User: The target is the Bacillus subtilis transcriptional regulatory protein YxdJ: MNKIMIVEDSEDIRGLLQNYLEKYGYQTVVAADFTAVLDVFLREKPDVVLLDINLPAYDGYYWCRQIRQHSTSPIIFISARSGEMDQVMAIENGGDDYIEKPFSYDIVLAKIKSQIRRAYGEYAAKQGEKVVEYAGVQLFVERFELRFQDEKSELSKKESKLLEVLLERGEKVTSRDRLMEKTWDTDIFIDDNTLNVYITRLRKKLRELNAPVSIEAVRGEGYQLRAQS

The starting binder is: GPVVDVSGFTRLSRILARAFREQEDEIMRRVADEVAREGPNVNAYDVLDMLLEEVFDRFPDIVDDFGEEEDAHLLEFLSAFVDEFVRAQQ

The two are predicted to dock like this:
Amino acid sequence: MNKIMIVEDSEDIRGLLQNYLEKYGYQTVVAADFTAVLDVFLREKPDVVLLDINLPAYDGYYWCRQIRQHSTSPIIFISARSGEMDQVMAIENGGDDYIEKPFSYDIVLAKIKSQIRRAYGEYAAKQGEKVVEYAGVQLFVERFELRFQDEKSELSKKESKLLEVLLERGEKVTSRDRLMEKTWDTDIFIDDNTLNVYITRLRKKLRELNAPVSIEAVRGEGYQLRAQS
Amino acid sequence: GPVVDVSGFTRLSRILARAFREQEDEIMRRVADEVAREGPNVNAYDVLDMLLEEVFDRFPDIVDDFGEEEDAHLLEFLSAFVDEFVRAQQ
Repeated sequence: MNKIMIVEDSEDIRGLLQNYLEKYGYQTVVAADFTAVLDVFLREKPDVVLLDINLPAYDGYYWCRQIRQHSTSPIIFISARSGEMDQVMAIENGGDDYIEKPFSYDIVLAKIKSQIRRAYGEYAAKQGEKVVEYAGVQLFVERFELRFQDEKSELSKKESKLLEVLLERGEKVTSRDRLMEKTWDTDIFIDDNTLNVYITRLRKKLRELNAPVSIEAVRGEGYQLRAQS
Repeated sequence: GPVVDVSGFTRLSRILARAFREQEDEIMRRVADEVAREGPNVNAYDVLDMLLEEVFDRFPDIVDDFGEEEDAHLLEFLSAFVDEFVRAQQ
């Protein structure tokens, strides 16, 4: 059961948010002392924070910065302020999303669900994990895991290394010699035709994921990635 | 062409024999068409790339049988076949 922290100085809005979110299966906590928002966060350890920008004592931007010194938990700002600059200000202060008042409770719920999926979902990147991405295809380098949308495939170490080299080059042509050197230890002899087998394996895995990416041979030269529209 | 003894090969060699027995003419026709279209920049590695794509297109489950040792046997077989094909086109 996910816990949602609500920082809103209107008792009426706060109560309605609590009732609505609890109806849909969330646990809620509130910060009623607007000089102690960080203390409540650290004690209650919420999964998501709904944070009004206009608060007594310190504004929501201040509290967002304080929380960010301790956590990457999602913070969704709620504000009567609107416009592109206000959204930029929210992101620059470490917020993850923004809801403009007046709001529907369905929008609040949808944004909470989205942030929970992004931050805690099965496919979320762990902190510090190397992920290389091209055209929506993601390689989780340390896990040897290839993903596109809701699908995943496991790679061998050599398959993962070969694909990493191609992904880092983008659409640039990479020669056979460079691919061999980067993928295999230079102190060990490897048949040059081995590259062809590994390219074929990667092509198969990309097709099985329905990825919009292909590995194209550039005749006489090497290989490159292409995104398909 | 050369007689290739595949009696020592595993399940993978049987799949290859079936692929060539059943669809060899079409596979090799499509590879020959691509070689002709690409012109003088095509080398044996390029022909092997084309051949593997045609084989996997028709027999996608073959990739599940690839292992390091079986890859070497497959490559030797296909490379010899590709060399004969390239020589015959000259």

All structures and outcomes here are computed predictions, so real binding may differ.

What happens on changing the binder's leucine 48 to phenylalanine, leucine 52 to lysine and phenylalanine 66 to tyrosine?

Reply: In binder helix 2, Leu48 touches target Asn193 and Asn196, and Leu52 touches Asn196; loop residue Phe66 meets target Val197 and Arg201. The variant ranks far worse, with no reliable placement. Burying a charged lysine may be responsible.

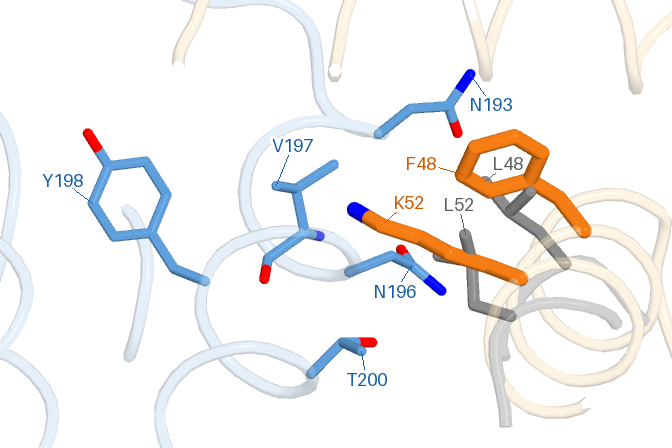
Leucine 52 to lysine and leucine 48 to phenylalanine, overlaid on the parent's pose near Asn193 and Asn196, with old side chains gray, new ones orange and target residues blue. Each close-up shows one of several predicted models, with close polar atoms joined by dashes; the text follows the consensus of the predictions, so the two can differ.

User: What about glycine 1 to serine, asparagine 41 to aspartate and tyrosine 45 to phenylalanine?

Reply: In the binder's loops, Gly1 has no steady contact and Asn41 grazes target Arg219. Helix 2's Tyr45 touches target Arg176 and Asn193 and hydrogen-bonds to Asp192 and Asn196. Predicted affinity is much higher, making this the parent. Phe45 keeps only Arg176, while Asp41 forms a salt bridge with Arg219, which may contribute.

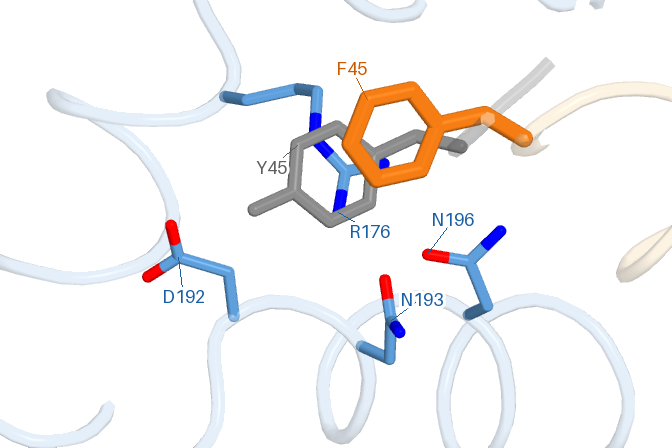
Tyrosine 45 to phenylalanine near target Arg176 and Asp192.

User: And aspartate 41 to asparagine, phenylalanine 45 to tyrosine and glutamate 53 to glutamine?

Reply: Asp41 pairs with target Arg219, Phe45 touches Arg176, and helix 2's Glu53 pairs with Arg207. This variant is predicted to bind more weakly. Tyr45 regains its hydrogen bonds, but both salt bridges vanish, plausibly costing attraction to this basic surface.

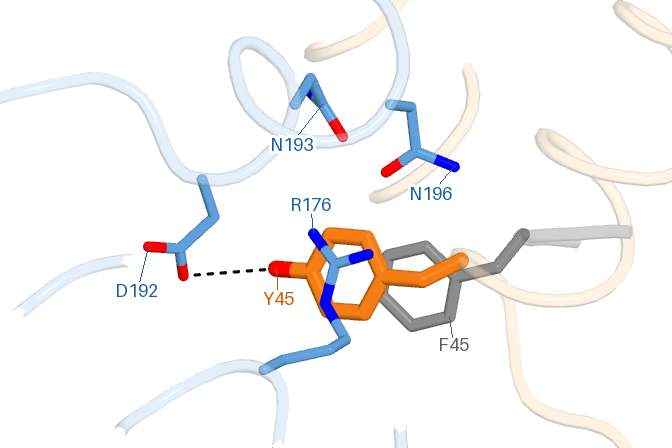
Phenylalanine 45 to tyrosine near target Asp192 and Asn196.

User: How about phenylalanine 45 to tyrosine, leucine 48 to phenylalanine and leucine 75 to isoleucine?

Reply: Phe45 meets target Arg176, Leu48 meets Asn193 and Asn196, and helix 4's Leu75 covers Asn193, Thr194 and Val197. Predicted affinity is about unchanged, so the parent stays. Tyr45 adds hydrogen bonds, while Phe48 and Ile75 keep the same partners, suggesting both sites tolerate other hydrophobic shapes.

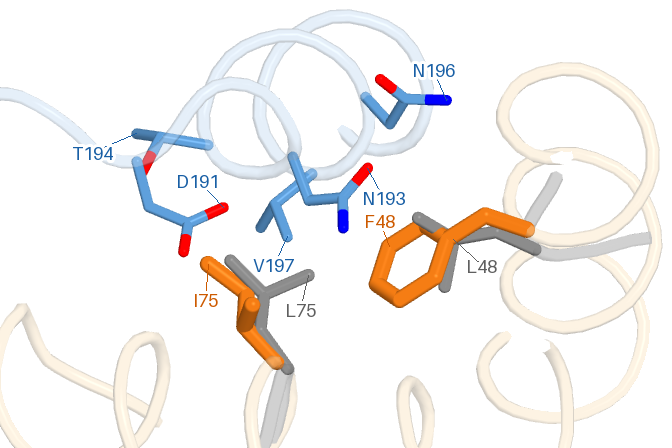
Leucine 75 to isoleucine and leucine 48 to phenylalanine near target Asn193 and Val197.

User: What of serine 7 to arginine, alanine 36 to arginine and aspartate 71 to methionine?

Reply: Only Asp71, in helix 4, has a steady partner, target Arg201. These substitutions are expected to hurt greatly. No dependable pose emerges, perhaps because methionine cannot form the salt bridge.

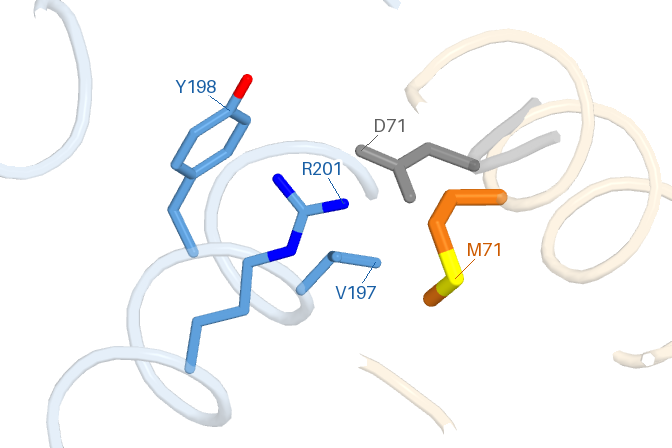
Aspartate 71 to methionine near target Arg201.

User: And valine 3 to asparagine, aspartate 41 to asparagine and phenylalanine 45 to tyrosine?

Reply: Loop residue Val3 lacks a steady contact, Asp41 pairs with target Arg219, and Phe45 touches Arg176. The variant ranks better and becomes the parent. Asn41 loses the bridge, Tyr45 adds a backbone hydrogen bond with target Asn196, and Asn3 stays unengaged. These contacts don't explain the gain, but the same two reversions ranked worse alongside Gln53, casting suspicion on that glutamine.

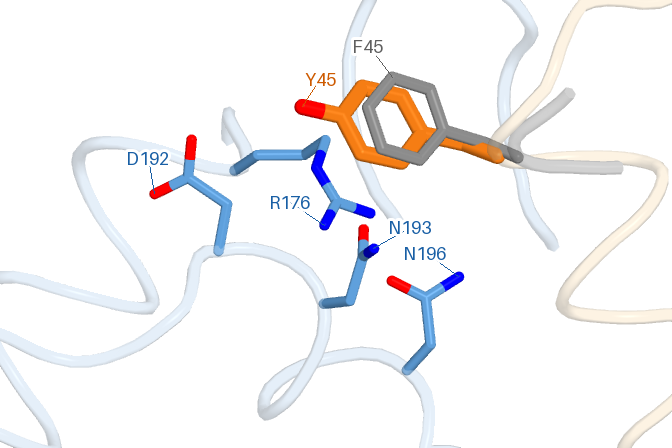
Phenylalanine 45 to tyrosine near target Arg176 and Asn196.

User: What about leucine 48 to asparagine, aspartate 49 to glutamate and aspartate 71 to isoleucine?

Reply: Leu48 rests against target Asn193 and Asn196. Neighboring Asp49 bonds with target Asn196, Tyr223 and Arg203, and Asp71 with Arg201. Predicted affinity is far lower, and the pose is uncertain. Isoleucine removes a paired charge, and glutamate may be too long for aspartate's network.

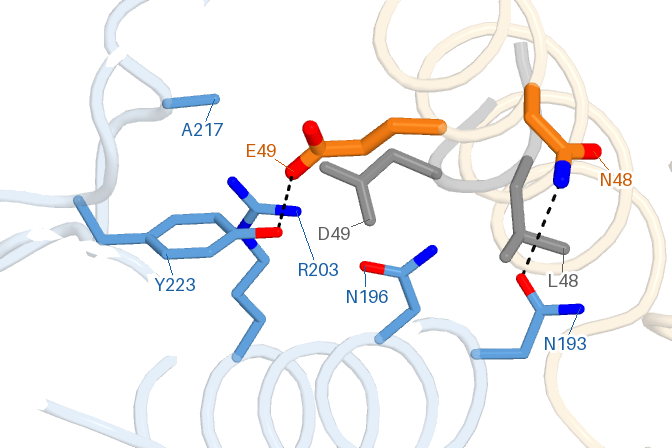
Aspartate 49 to glutamate and leucine 48 to asparagine near target Asn196, Arg203 and Tyr223.

User: How do serine 1 to glycine, leucine 12 to arginine and methionine 50 to phenylalanine fare?

Reply: These sit at the binder's N-terminus, in helix 1 and in helix 2, none steadily touching the target. The variant is predicted to bind more tightly and becomes the parent. The new residues make no steady contacts either, leaving the gain unexplained.

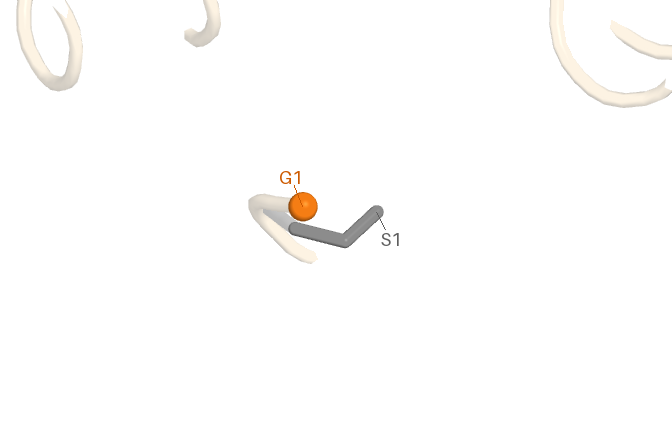
Serine 1 to glycine, with no target residue near enough to draw.

User: And tyrosine 45 to tryptophan, aspartate 49 to valine and glutamate 53 to tryptophan?

Reply: Tyr45 bonds with target Asp192 and Asn196, Asp49 with Asn196, Tyr223 and Arg203, and Glu53 with Arg207. This ranks far worse. Trp45 reaches target Tyr223 and Trp53 lies against Thr200 and Arg203, but Val49 merely touches Asn196. Added bulk apparently cannot replace the lost salt bridges.

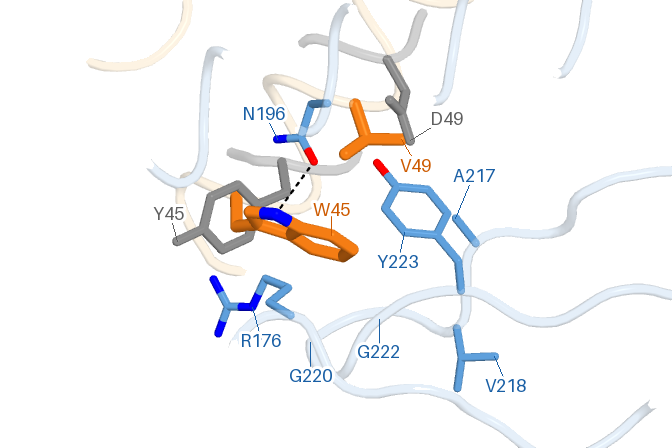
Tyrosine 45 to tryptophan and aspartate 49 to valine near target Asn196 and Tyr223.

User: What of leucine 48 to glutamate, glutamate 53 to glutamine and leucine 75 to lysine?

Reply: Both leucines touch target Asn193 and its neighbors, while Glu53 pairs with Arg207. The combination is predicted to weaken binding sharply. Glu48 hydrogen-bonds to target Asn196 and Lys75 to Asn193's backbone, probably poor compensation for lost hydrophobic packing and the Arg207 bridge.

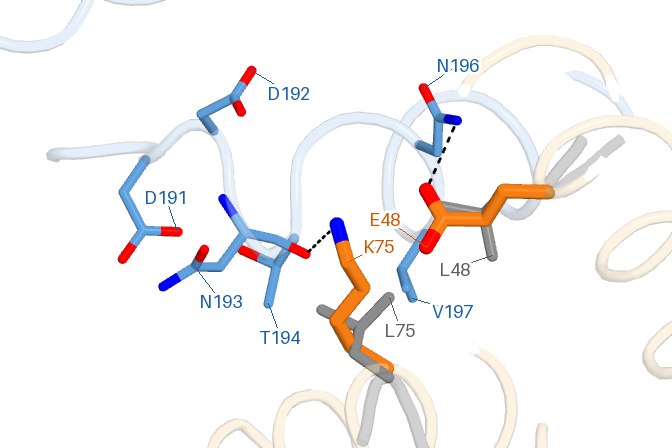
Leucine 75 to lysine and leucine 48 to glutamate near target Asn193 and Asn196.

User: How about valine 42 to lysine, phenylalanine 56 to histidine and leucine 75 to phenylalanine?

Reply: Loop residue Val42 grazes target Arg219, helix 2's Phe56 covers Thr200 and Arg201, and Leu75 meets the Val197 patch. Predicted affinity is much lower, without a trustworthy pose. Lysine might repel Arg219, histidine pack less well, or phenylalanine crowd its site.

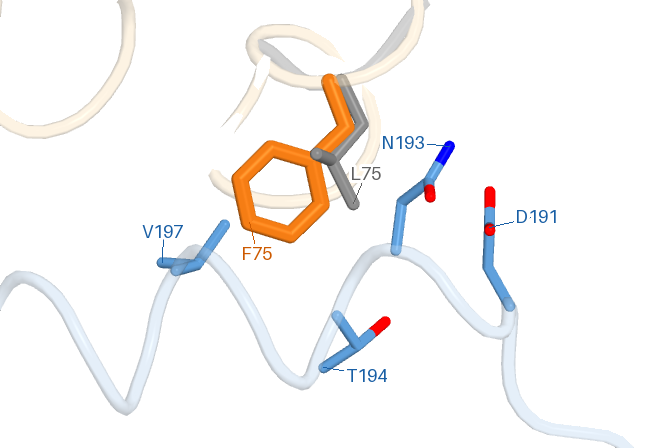
Leucine 75 to phenylalanine, overlaid on the parent's pose near target Thr194 and Val197.

User: And asparagine 41 to isoleucine, aspartate 46 to threonine and aspartate 71 to arginine?

Reply: Asn41 brushes target Arg219, helix 2's Asp46 pairs with it, and Asp71 pairs with Arg201. This trial ranks far worse, with no reliable placement. Removing two acids and putting a positive charge beside Arg201 probably spoils the charge match.

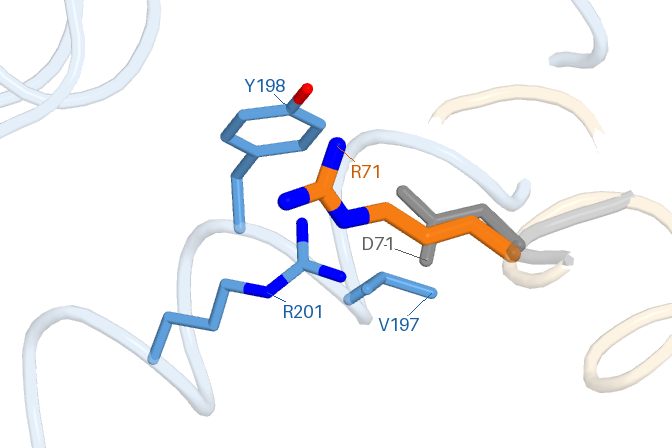
Aspartate 71 to arginine, overlaid on the parent's pose near target Arg201.

User: What about glutamate 38 to aspartate, leucine 52 to alanine and aspartate 71 to proline?

Reply: Helix 1's Glu38 pairs with target Arg219, Leu52 covers Asn196, Val197 and Thr200, and Asp71 pairs with Arg201. The variant is predicted to bind far more weakly, and its pose shifts. Asp38 keeps its bridge, but Ala52 hardly reaches Thr200, and Pro71 loses the charge pair and may distort helix 4.

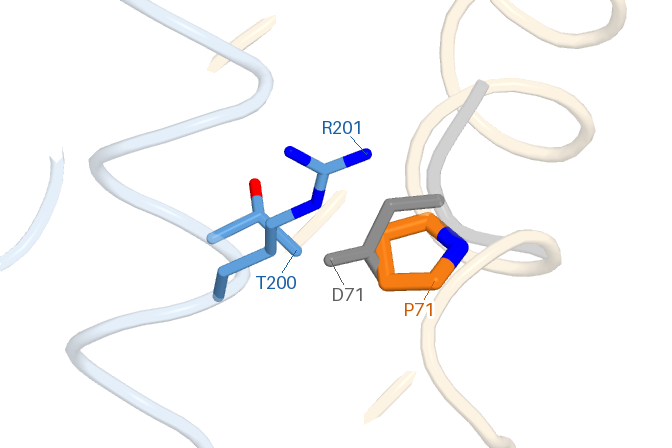
Aspartate 71 to proline near target Thr200 and Arg201, with the parent overlaid on the new pose.

User: And glutamate 38 to serine, leucine 48 to serine and proline 60 to serine?

Reply: Glu38 pairs with target Arg219, Leu48 touches Asn193 and Asn196, and helix 3's Pro60 skims Lys204. These are expected to hurt substantially. Ser38 has only a backbone hydrogen bond with Arg219, Ser48 scarcely reaches its partners, and Ser60 still skims Lys204. Lost charge and packing are plausible causes.

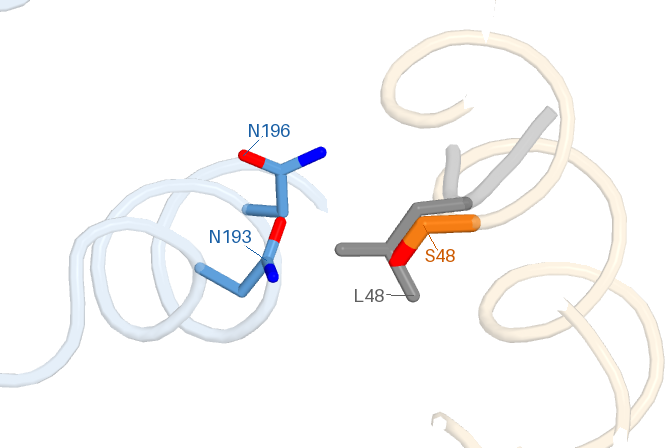
Leucine 48 to serine near target Asn193 and Asn196.

User: What of tyrosine 45 to leucine, leucine 48 to serine and glutamate 53 to glutamine?

Reply: Between them, the old residues engage target Arg176, Asp192, Asn193, Asn196 and Arg207. The variant ranks much worse. All three replacements make little or no contact. Binder Asp57 picks up Arg207, apparently too little to offset helix 2's losses.

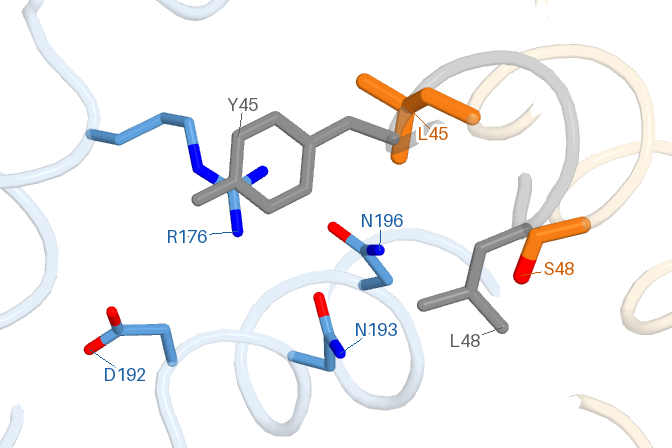
Tyrosine 45 to leucine and leucine 48 to serine near target Asp192 and Asn196.

User: How about leucine 52 to threonine, proline 60 to aspartate and aspartate 64 to glutamate?

Reply: Leu52 covers target Asn196, Val197 and Thr200; in helix 3, Pro60 skims target Lys204 and Asp64 pairs with it. Predicted affinity is far lower. Asp60 takes over that bridge as Glu64 disengages, but Thr52 retains only Thr200, so reduced packing seems the likelier cause.

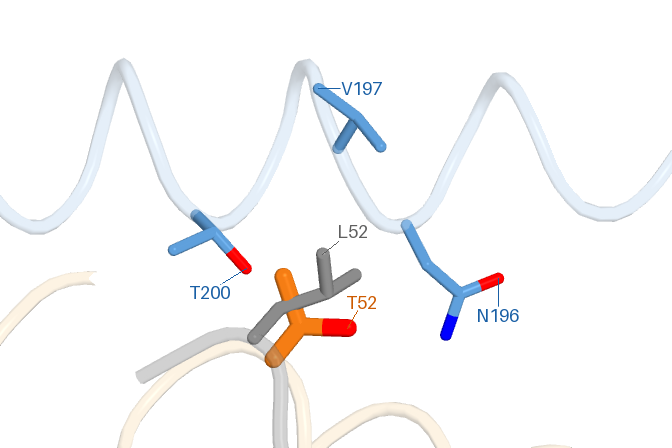
Leucine 52 to threonine near target Asn196, Val197 and Thr200.

User: Which design ranks best, and what does this target want?

Reply: The best is the parent from the eighth trial: GPNVDVSGFTRRSRILARAFREQEDEIMRRVADEVAREGPNVNAYDVLDFLLEEVFDRFPDIVDDFGEEEDAHLLEFLSAFVDEFVRAQQ

It ranks far better than the start and has a confidently predicted interface. Its net substitutions are valine 3 to asparagine, leucine 12 to arginine and methionine 50 to phenylalanine. None steadily touches the target, so any benefit may be indirect.

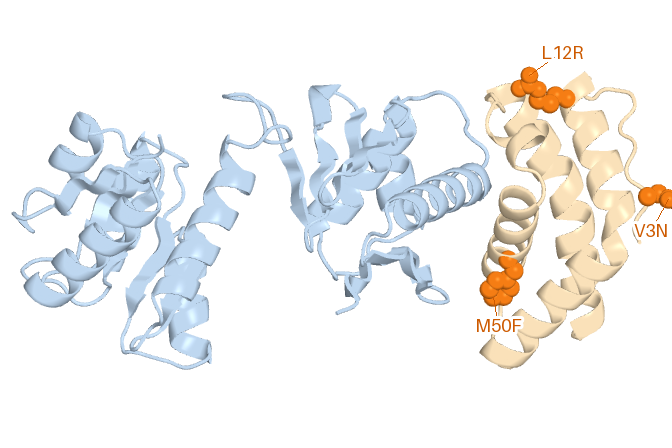
The final complex, with the target pale blue, the binder pale orange and side chains differing from the start as orange spheres.

The predictions favor acids facing the target's basic residues: binder Glu38 and Asp46 at Arg219, Asp49 at Arg203, Glu53 at Arg207, Asp64 at Lys204 and Asp71 at Arg201. Asp49 also hydrogen-bonds to target Asn196 and Tyr223.

They also favor hydrophobic binder residues Leu48, Leu52, Phe56 and Leu75 along the target helix from Asn193 to Arg201, with tyrosine or phenylalanine at binder position 45. Phe48 and Ile75 appear tolerated.

They disfavor small or polar replacements in that hydrophobic patch, and replacing Asp49, Glu53 or Asp71. Because substitutions come in groups, each position's role remains an inference.